Substitutions in a nanobody designed against translation initiation factor IF-3

The starting design was a 112-residue nanobody modelled against a helix and the adjoining strand and loop of translation initiation factor IF-3 from Actinomycetes. All structures and outcomes described here were predicted computationally, and none was tested by experiment.

Target sequence: MEVAPKAKPPVCKIMDYGKYRYEQDQKARAARRNQQQTVVKEQKFRPKIDDHDYETKKGNVVRFLEKGSKVKVTIMFRGREQSRPELGLNMLARLADDVADVGTVQSKPKQDGRNMTMVLGPIRKGKK

Starting nanobody: EVQLVESGGGLVQAGGSLRLSCVASGITKTRNFLAWYRQPPGNERDWVATIIGQDLVYADSVKGRFTVSRDNAKNTLYLQMNSLEPEDTATYYCWDTRNEIWGQGTLVTVSS

Predicted starting complex, target first:
């Protein structure tokens, strides 16, 4: 029930009664979308990733952050890895440090079943 | 070469507190890489806490009792342990995730 108080978007012109209800529904959708004006990219990792694959995916994360996108970083667990959150946390910590010049943690790591997710946001445009 | 040295362990009564330190030396960026683990006698190492960016993440067994902090100028990671229980008895290690290096550990014994 933790729905943030909504800034309601501008209301379109009012129509008849049936279309008015439809517009209310569209207004609710628009309000939710306004919370996500920034492009959000996703980059997926395994907890035990080799260095070449890591560097490739980190490169993508850096490019997204430099272009002003948020990055949803998803660790995908297999089998028993789900019961060992530190496997994902260690990877996320490495990434957060490696990209600290261009991004910052906006949503801390949270695990939901097979996935652990962290959100990185950009710090500055064009900073190198 | 990166080296990690833990200190601050000892014998403490249940309900007591200890503060552990982990000093990192060598050329390293340690502000986002260090974690605390512990190894109870006769058991495997268990994860305790990790710093990720500005955020702190704890194992459920220590939430509310343990606090991690760091001093980047000193390359030091701290673990403040309060309300200690006999089950917290273990050798405590810091772990450098980037270099995959363990420290030598510091023994904490919590007596009843």
């Amino acid at each position: 029930m933790e729905v943030a108080p909504k800034a309601k978007p501008p209301v379109c012109k009012i129509m008849d009664y049936g279309k008015y209800r439809y517009e209310q529904d569209q207004k609710a959708r628009a309000a939710r979308r306004n919370q996500q004006q920034t492009v959000v990219k996703e980059q997926k990792f395994r907890p035990k990733i080799d260095d070449h694959d890591y560097e490739t995916k980190k490169g993508n994360v850096v490019r997204f952050l430099e272009k002003g996108s948020k990055v949803k970083v998803t660790i995908m667990f297999r089998g028993r890895e789900q019961s060992r959150p530190e496997l994902g946390l260690n990877m996320l910590a490495r990434l957060a440090d490696d990209v600290a010049d261009v991004g910052t943690v906006q949503s801390k790591p949270k695990q939901d079943g097979r996935n652990m997710t962290m959100v990185l946001g950009p710090i500055r445009k064009g900073k190198k | 070469e990166v080296q990690l040295v833990e200190s601050g362990g000892g014998l403490v009564q249940a309900g007591g507190s200890l503060r552990l330190s982990c000093v990192a030396s060598g050329i390293t960026k340690t502000r986002n890489f260090l974690a605390w683990y512990r190894q109870p006698p006769g058991n495997e190492r268990d994860w305790v806490a990790t710093i990720i960016g500005q955020d702190l993440v704890y194992a459920d067994s220590v939430k509310g009792r343990f606090t991690v902090s760091r001093d980047n100028a000193k390359n030091t990671l701290y673990l403040q342990m309060n309300s200690l229980e006999p089950e917290d008895t273990a050798t405590y290690y810091c772990w450098d995730t980037r270099n995959e290096i363990w420290g030598q550990g510091t023994l904490v014994t919590v007596s009843s």

Residues are numbered sequentially along each chain, not by an antibody scheme. At one end of the helix, the nanobody's framework residue Trp47 lay against target Pro85, Glu86 and Leu89. Binder Val57 also touched that leucine, and binder Tyr37 hydrogen-bonded to target Asn90. In CDR2, Ile52 sat among target Leu89, Leu92, Ala93 and Pro109, while Asp55 rested against target Lys108. At the acidic end of the helix, CDR1 met target Asp97 through Phe33 and a salt bridge from Arg31, and Arg98 of CDR3 paired with target Asp97 and Asp98.

Each mutant was built from and compared with the reference, meaning the best design so far, initially this one. All substitutions were in the nanobody.

The first mutant combined R31Y, I52S and G53R and was predicted to destabilize the complex severely. It could not be placed reliably on the target. It gave up both the charge that paired with target Asp97 and the hydrophobic side chain beside target Leu89 and Leu92, plausible costs that could not be separated from the effect of the new arginine.

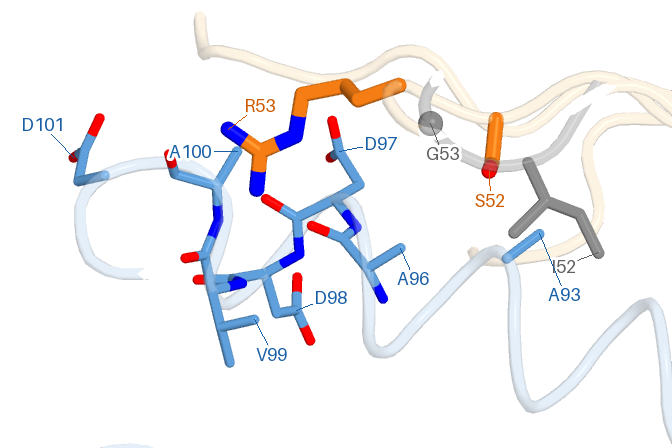
I52S and G53R laid onto the reference pose near target Ala93, Ala96 and Asp97, with old side chains in gray, new ones in orange and target residues in blue. Only one of the repeated predictions is pictured each time, with dashes for its possible hydrogen bonds; the discussion ignores those that don't recur across predictions.

G53V with R98N was predicted to diminish binding sharply, and gave no dependable bound structure. Neutral asparagine cannot replace the salt bridges from binder Arg98 to target Asp97 and Asp98, although the valine may also have contributed.

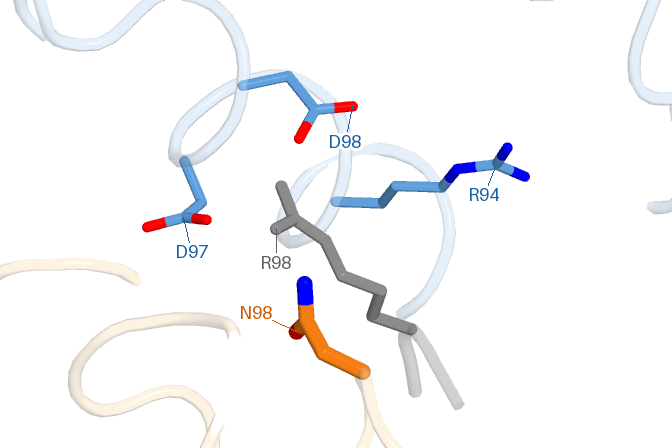
R98N with target Arg94, Asp97 and Asp98.

On its own, G53L was predicted to destabilize the complex. Binder Gly53 had only grazed target Val105, whereas the leucine lay against both Val105 and Ala96 of the target. The added contact did not explain the loss.

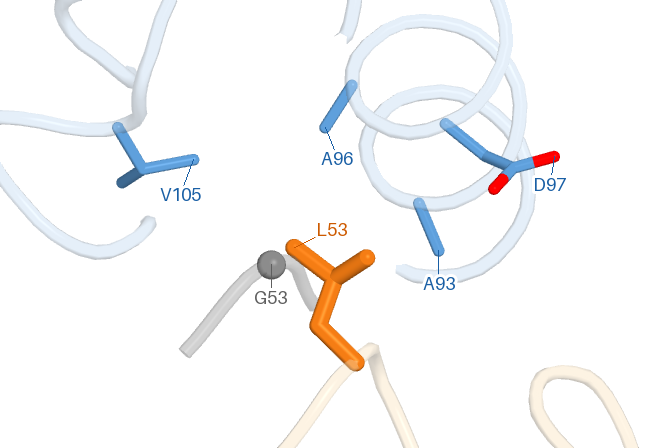
G53L with target Ala93, Ala96, Asp97 and Val105.

Pairing G53L with T97L was predicted to diminish binding. Thr97, in CDR3, had made only glancing contact with target Asn90, and the mutant's placement was too uncertain to show what replaced it. Since G53L was unfavorable alone, T97L could not be singled out.

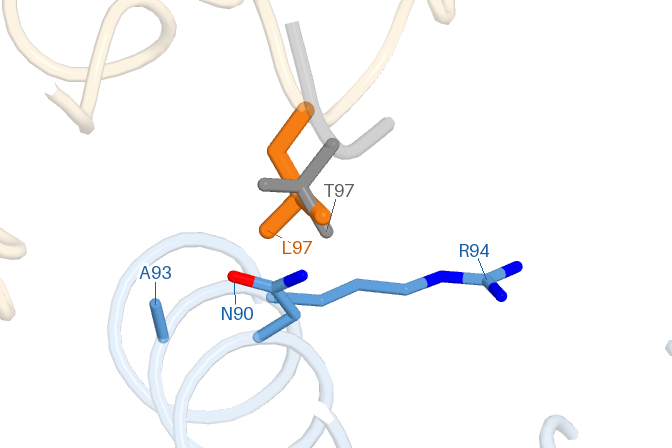
T97L with target Asn90, Ala93 and Arg94.

G53D left predicted binding essentially unchanged. The aspartate made fuller contact with target Val105 than glycine had, but this brought no evident benefit, and the starting design remained the reference.

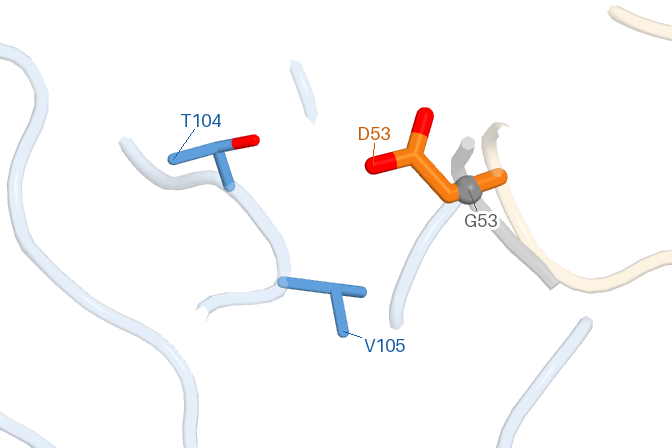
G53D beside target Thr104 and Val105.

Together, N32A, I52M and G53N were predicted to destabilize the complex. Binder Asn32 and Gly53 had been marginal to the interface, while Ile52 had occupied the hydrophobic patch around target Leu92. With no trustworthy pose for the mutant, the cause remained open.

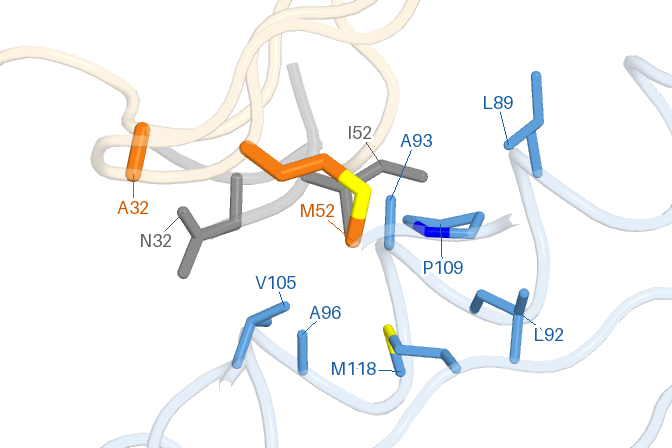
I52M and N32A with target residues including Leu89, Leu92, Ala93 and Pro109.

With D55L, the predicted stability of the complex stayed about the same. The leucine kept the contact with target Lys108 and reached target Val105. The extra nonpolar contact may have been offset by removing a negative charge near the lysine. The substitution was not kept.

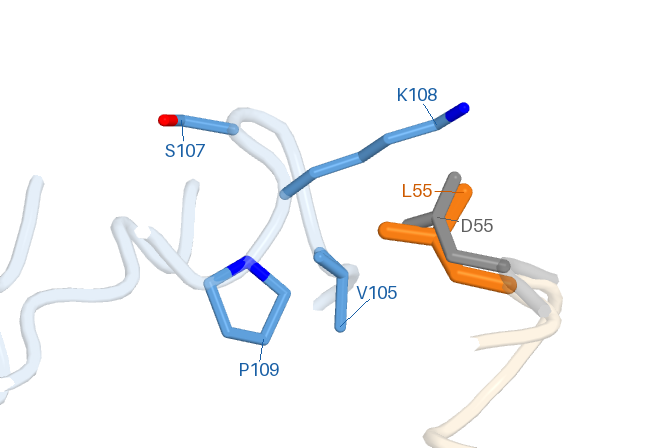
D55L with target Val105, Ser107, Lys108 and Pro109.

The mutant carrying I52F and D55W was predicted to boost binding greatly. Binder Phe52 retained the isoleucine's contacts with target Leu89, Leu92, Ala93 and Pro109 and extended to target Val105 and Met118. Binder Trp55 lay along target Val105, Gln106, Ser107 and Lys108, where aspartate had met only the lysine, and the backbone of binder Leu56 gained a hydrogen bond to that lysine. The phenyl ring probably filled the hydrophobic patch between helix and strands more completely, while the broad indole covered the neighboring loop. Their separate shares were unknown, and both were carried into the new reference.

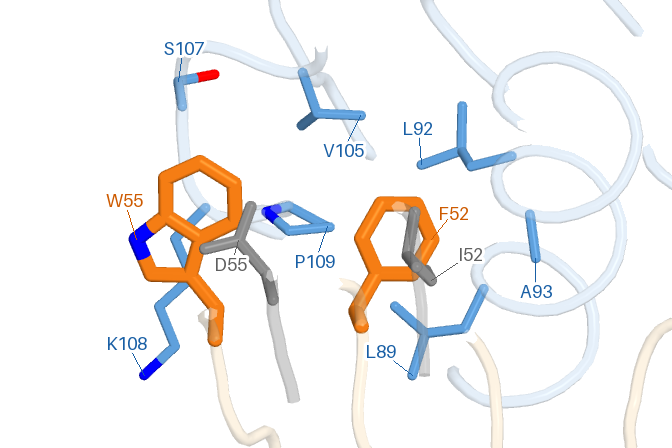
I52F and D55W with target Leu89, Leu92, Ala93, Val105, Ser107, Lys108 and Pro109.

F33I with F52P was predicted to destabilize the complex badly, and no reliable pose emerged. The pair removed the aromatic rings that had covered target Ala96 and Asp97 and the patch around target Leu92. Proline may also have distorted the CDR2 backbone.

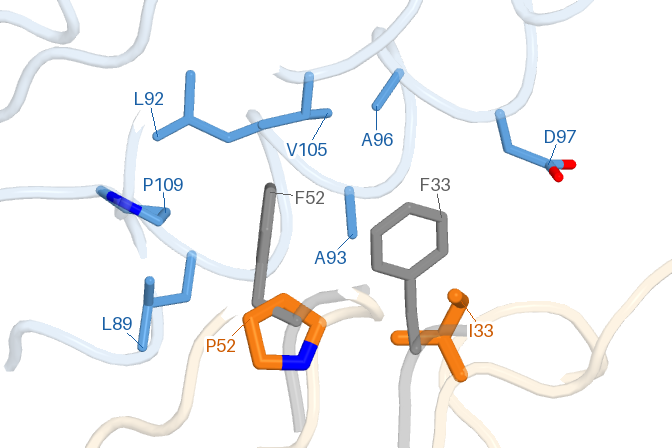
F52P and F33I laid onto the reference pose, with target residues including Leu92, Ala93, Ala96 and Asp97.

F33I alone was predicted to diminish binding steeply. Binder Phe33 had spanned target Ala93, Ala96 and Asp97, but isoleucine reached only Ala93, and binder Trp55 lost touch with target Gln106. Hydrophobicity was evidently not enough at this position. Alanines leave a helix surface fairly flat, which a ring probably covers better than a short, branched side chain.

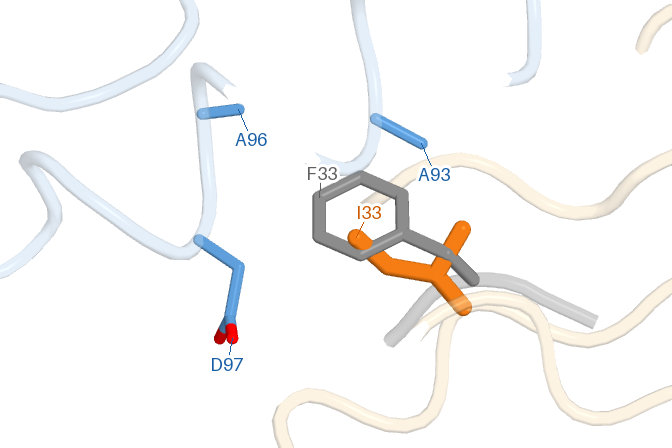
F33I with target Ala93, Ala96 and Asp97.

The combination of F33L, F52L and W55F was predicted to destabilize the complex. Binder Leu52 and Phe55 touched the same target residues as their predecessors, but Leu33 no longer reached target Ala96, and binder Arg98 lost its packing against target Asp97. A new hydrogen bond from binder Gln54 to the backbone of target Val105 did not make up the difference. Smaller side chains may have met the same neighbors while burying less surface.

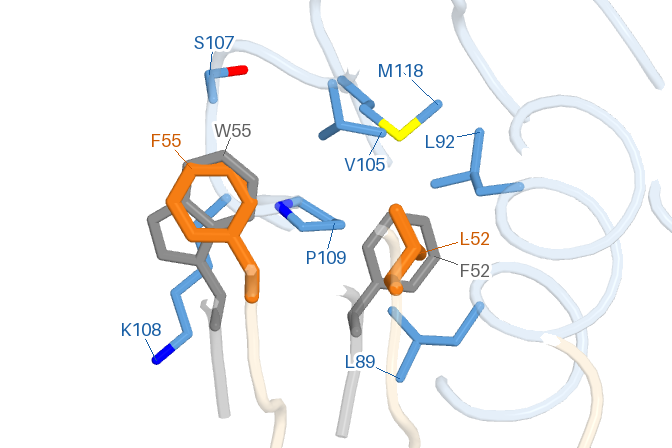
F52L and W55F with target residues including Leu92, Val105, Lys108 and Met118.

F52I, L56R and T97G were jointly predicted to diminish binding. Binder Ile52 fell short of target Leu92 and Met118, Arg56 lacked the backbone hydrogen bond to target Lys108, and Gly97 gave up the threonine's contacts with target Asn90 and Ala93. Packing of binder Phe33 against target Ala96 and binder Arg98 against target Asp97 also disappeared. The losses were too widespread to assign to one substitution.

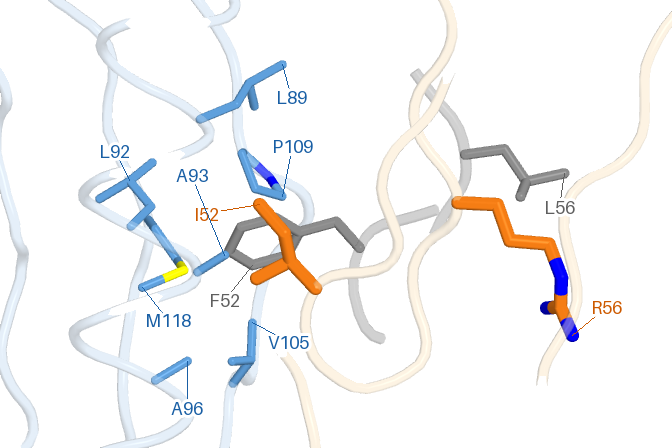
F52I and L56R with target residues including Leu89, Leu92, Pro109 and Met118.

A mutant with F33Y, V57I and N99R was predicted to stabilize the complex. Binder Tyr33 preserved the ring's contacts with target Ala93, Ala96 and Asp97. Binder Ile57, one carbon larger than valine, kept target Leu89 and added Pro109, while Arg99, like the asparagine before it, had no lasting contact with the target. The added packing at position 57 offered a plausible explanation, though it was not tested alone. Despite the loss of the backbone hydrogen bond from binder Leu56, this mutant became the reference with all three substitutions.

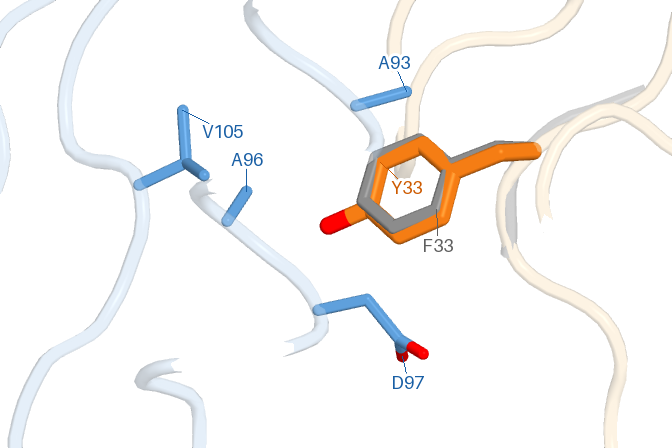
F33Y with target Ala93, Ala96, Asp97 and Val105.

Introducing F52W, I57V and R98D was predicted to diminish binding drastically. Binder Trp52 met the same residues as phenylalanine, but Val57 made no persistent contact and Trp55 lost target Ser107. Binder Asp98 placed a negative charge near target Asp97, where arginine had formed salt bridges to both target aspartates. Turning attraction into repulsion was a likely contributor, leaving the effect of tryptophan itself unresolved.

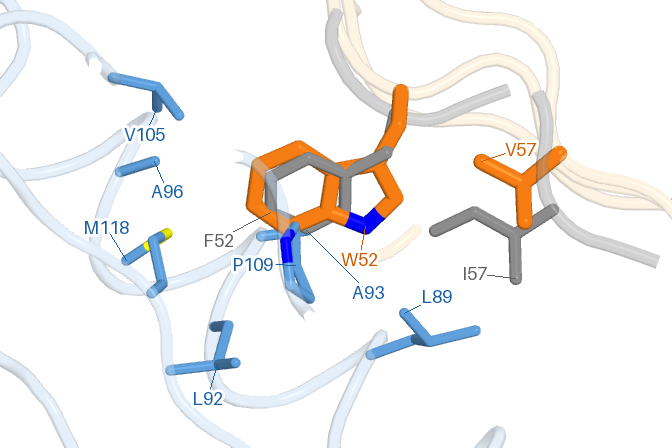
F52W and I57V with target residues including Leu89, Leu92, Pro109 and Met118.

I57G with W95S was predicted to destabilize the complex greatly. Glycine kept only a faint contact with target Leu89 and none with Pro109, and serine lost the contact that binder Trp95 had made with target Asn90. The nanobody shifted, gaining a hydrogen bond from its Thr50 to that asparagine, while its Tyr33, Tyr37 and Trp47 parted from target Ala96, Glu86 and Pro85, respectively. One or both of the replaced side chains probably helped seat it along the helix.

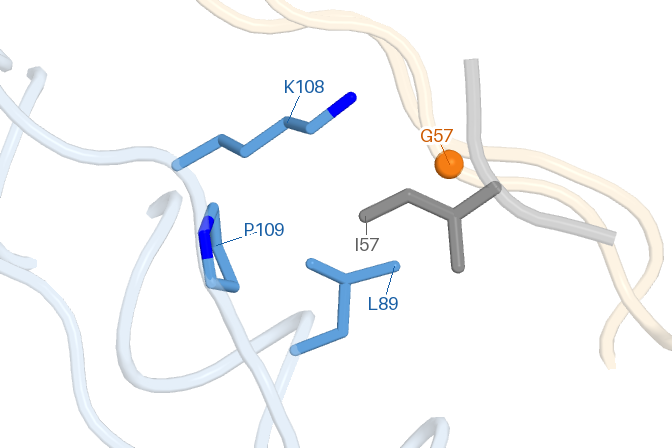
I57G with target Leu89, Lys108 and Pro109.

G53L, made this time in the current reference, was predicted to boost binding. Leucine settled against target Val105, where glycine had no consistent contact. Binder Arg98 gained packing against target Arg94, although Tyr33 lost target Ala96 and Phe52 lost target Leu89. The same substitution had been unfavorable in the starting design, where it also touched Val105, so its value apparently depended on its neighbors, perhaps the binder's Phe52 and Trp55 now gathered around that valine. This mutant became the reference.

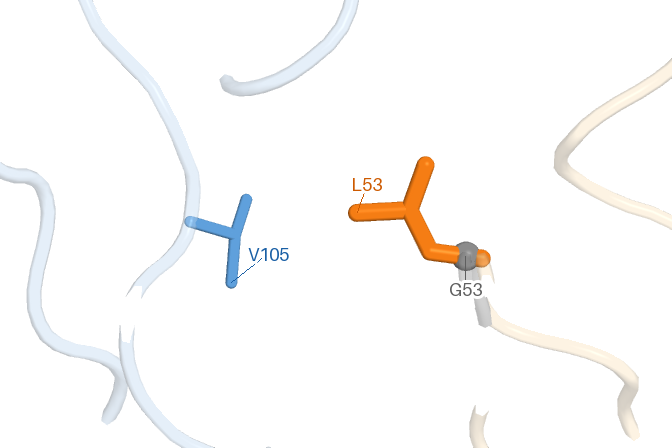
G53L beside target Val105.

F52Y with W55F was predicted to diminish binding severely. Binder Tyr52 touched only target Leu89 and Ala93, losing Leu92, Val105, Pro109 and Met118. Binder Phe55 had no stable contact, and Thr50 parted from target Leu89. Phenylalanine at position 55 had held its contacts in an earlier mutant, so the cost of burying tyrosine's hydroxyl in a nonpolar patch was a reasonable, though unproven, explanation.

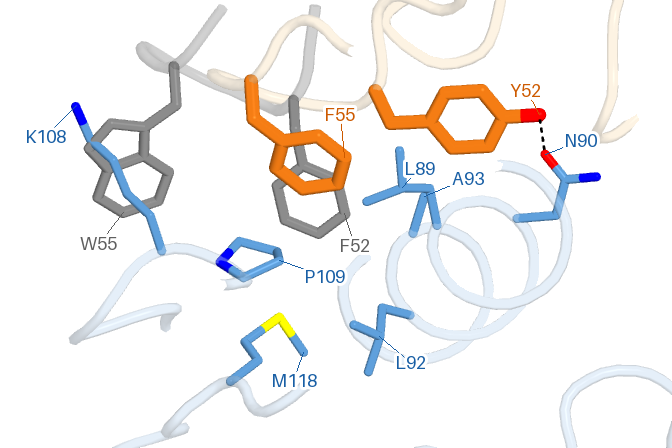
F52Y and W55F with target residues including Leu89, Leu92, Ala93 and Lys108.

The single substitution F52L was predicted to destabilize the complex. Leucine held on to target Leu92, Ala93 and Met118 but did not reach Val105 or Pro109. Elsewhere, binder Trp95 gained contact with target Asn90, and binder Arg98 came close to the like charge of target Arg94. This mutant isolated position 52 and suggested that the phenyl ring spanned the patch better than a smaller aliphatic group.

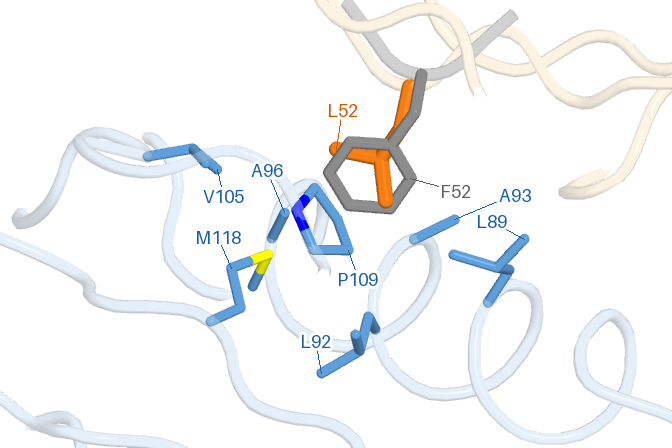
F52L with target residues including Leu92, Ala93, Val105, Pro109 and Met118.

Y33F, F52V and L56I together were predicted to diminish binding sharply. Contacts at binder positions 33 and 56 were unchanged, but Val52 retained only target Ala93. Binder Trp55 picked up target Pro109 without compensating. The largely vacated hydrophobic patch was the likeliest cause.

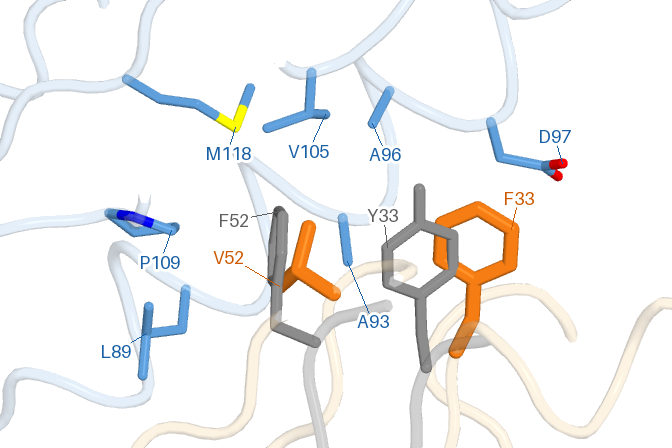
F52V and Y33F with target residues including Ala93, Asp97, Val105 and Pro109.

The best design overall carried F33Y, I52F, G53L, D55W, V57I and N99R. Together these were predicted to stabilize the complex greatly relative to the start, and the interface was modelled with confidence.

Final nanobody: EVQLVESGGGLVQAGGSLRLSCVASGITKTRNYLAWYRQPPGNERDWVATIFLQWLIYADSVKGRFTVSRDNAKNTLYLQMNSLEPEDTATYYCWDTRREIWGQGTLVTVSS

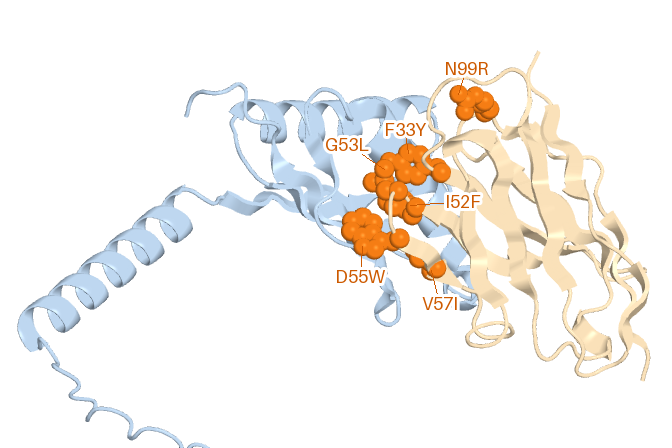
The whole final complex, with the target in pale blue, the nanobody in pale orange and side chains that differ from the start as orange spheres.

For this target, the predictions favored a binder that covered the hydrophobic surface between helix and strands, with a positive charge at its acidic edge. Phenylalanine suited binder position 52, against target Leu92, Ala93, Val105, Pro109 and Met118. It was accompanied by tryptophan at 55, along target Val105, Ser107 and Lys108, and by an aromatic ring at 33, either tyrosine or phenylalanine, over target Ala93 and Asp97. Isoleucine at 57 bridged target Leu89 and Pro109, while leucine at 53 helped only after the surrounding positions had changed. Binder Arg98 supplied the salt bridges to target Asp97 and Asp98. Framework Tyr37 and Trp47 covered the other end of the helix and were never varied.

The predictions most directly disfavored isoleucine at binder position 33 and leucine in place of phenylalanine at 52. Mutants with several substitutions also argued, less directly, against small, polar or proline residues at 52, against trimming positions 57 and 95, and against neutralizing or reversing the charge at 98.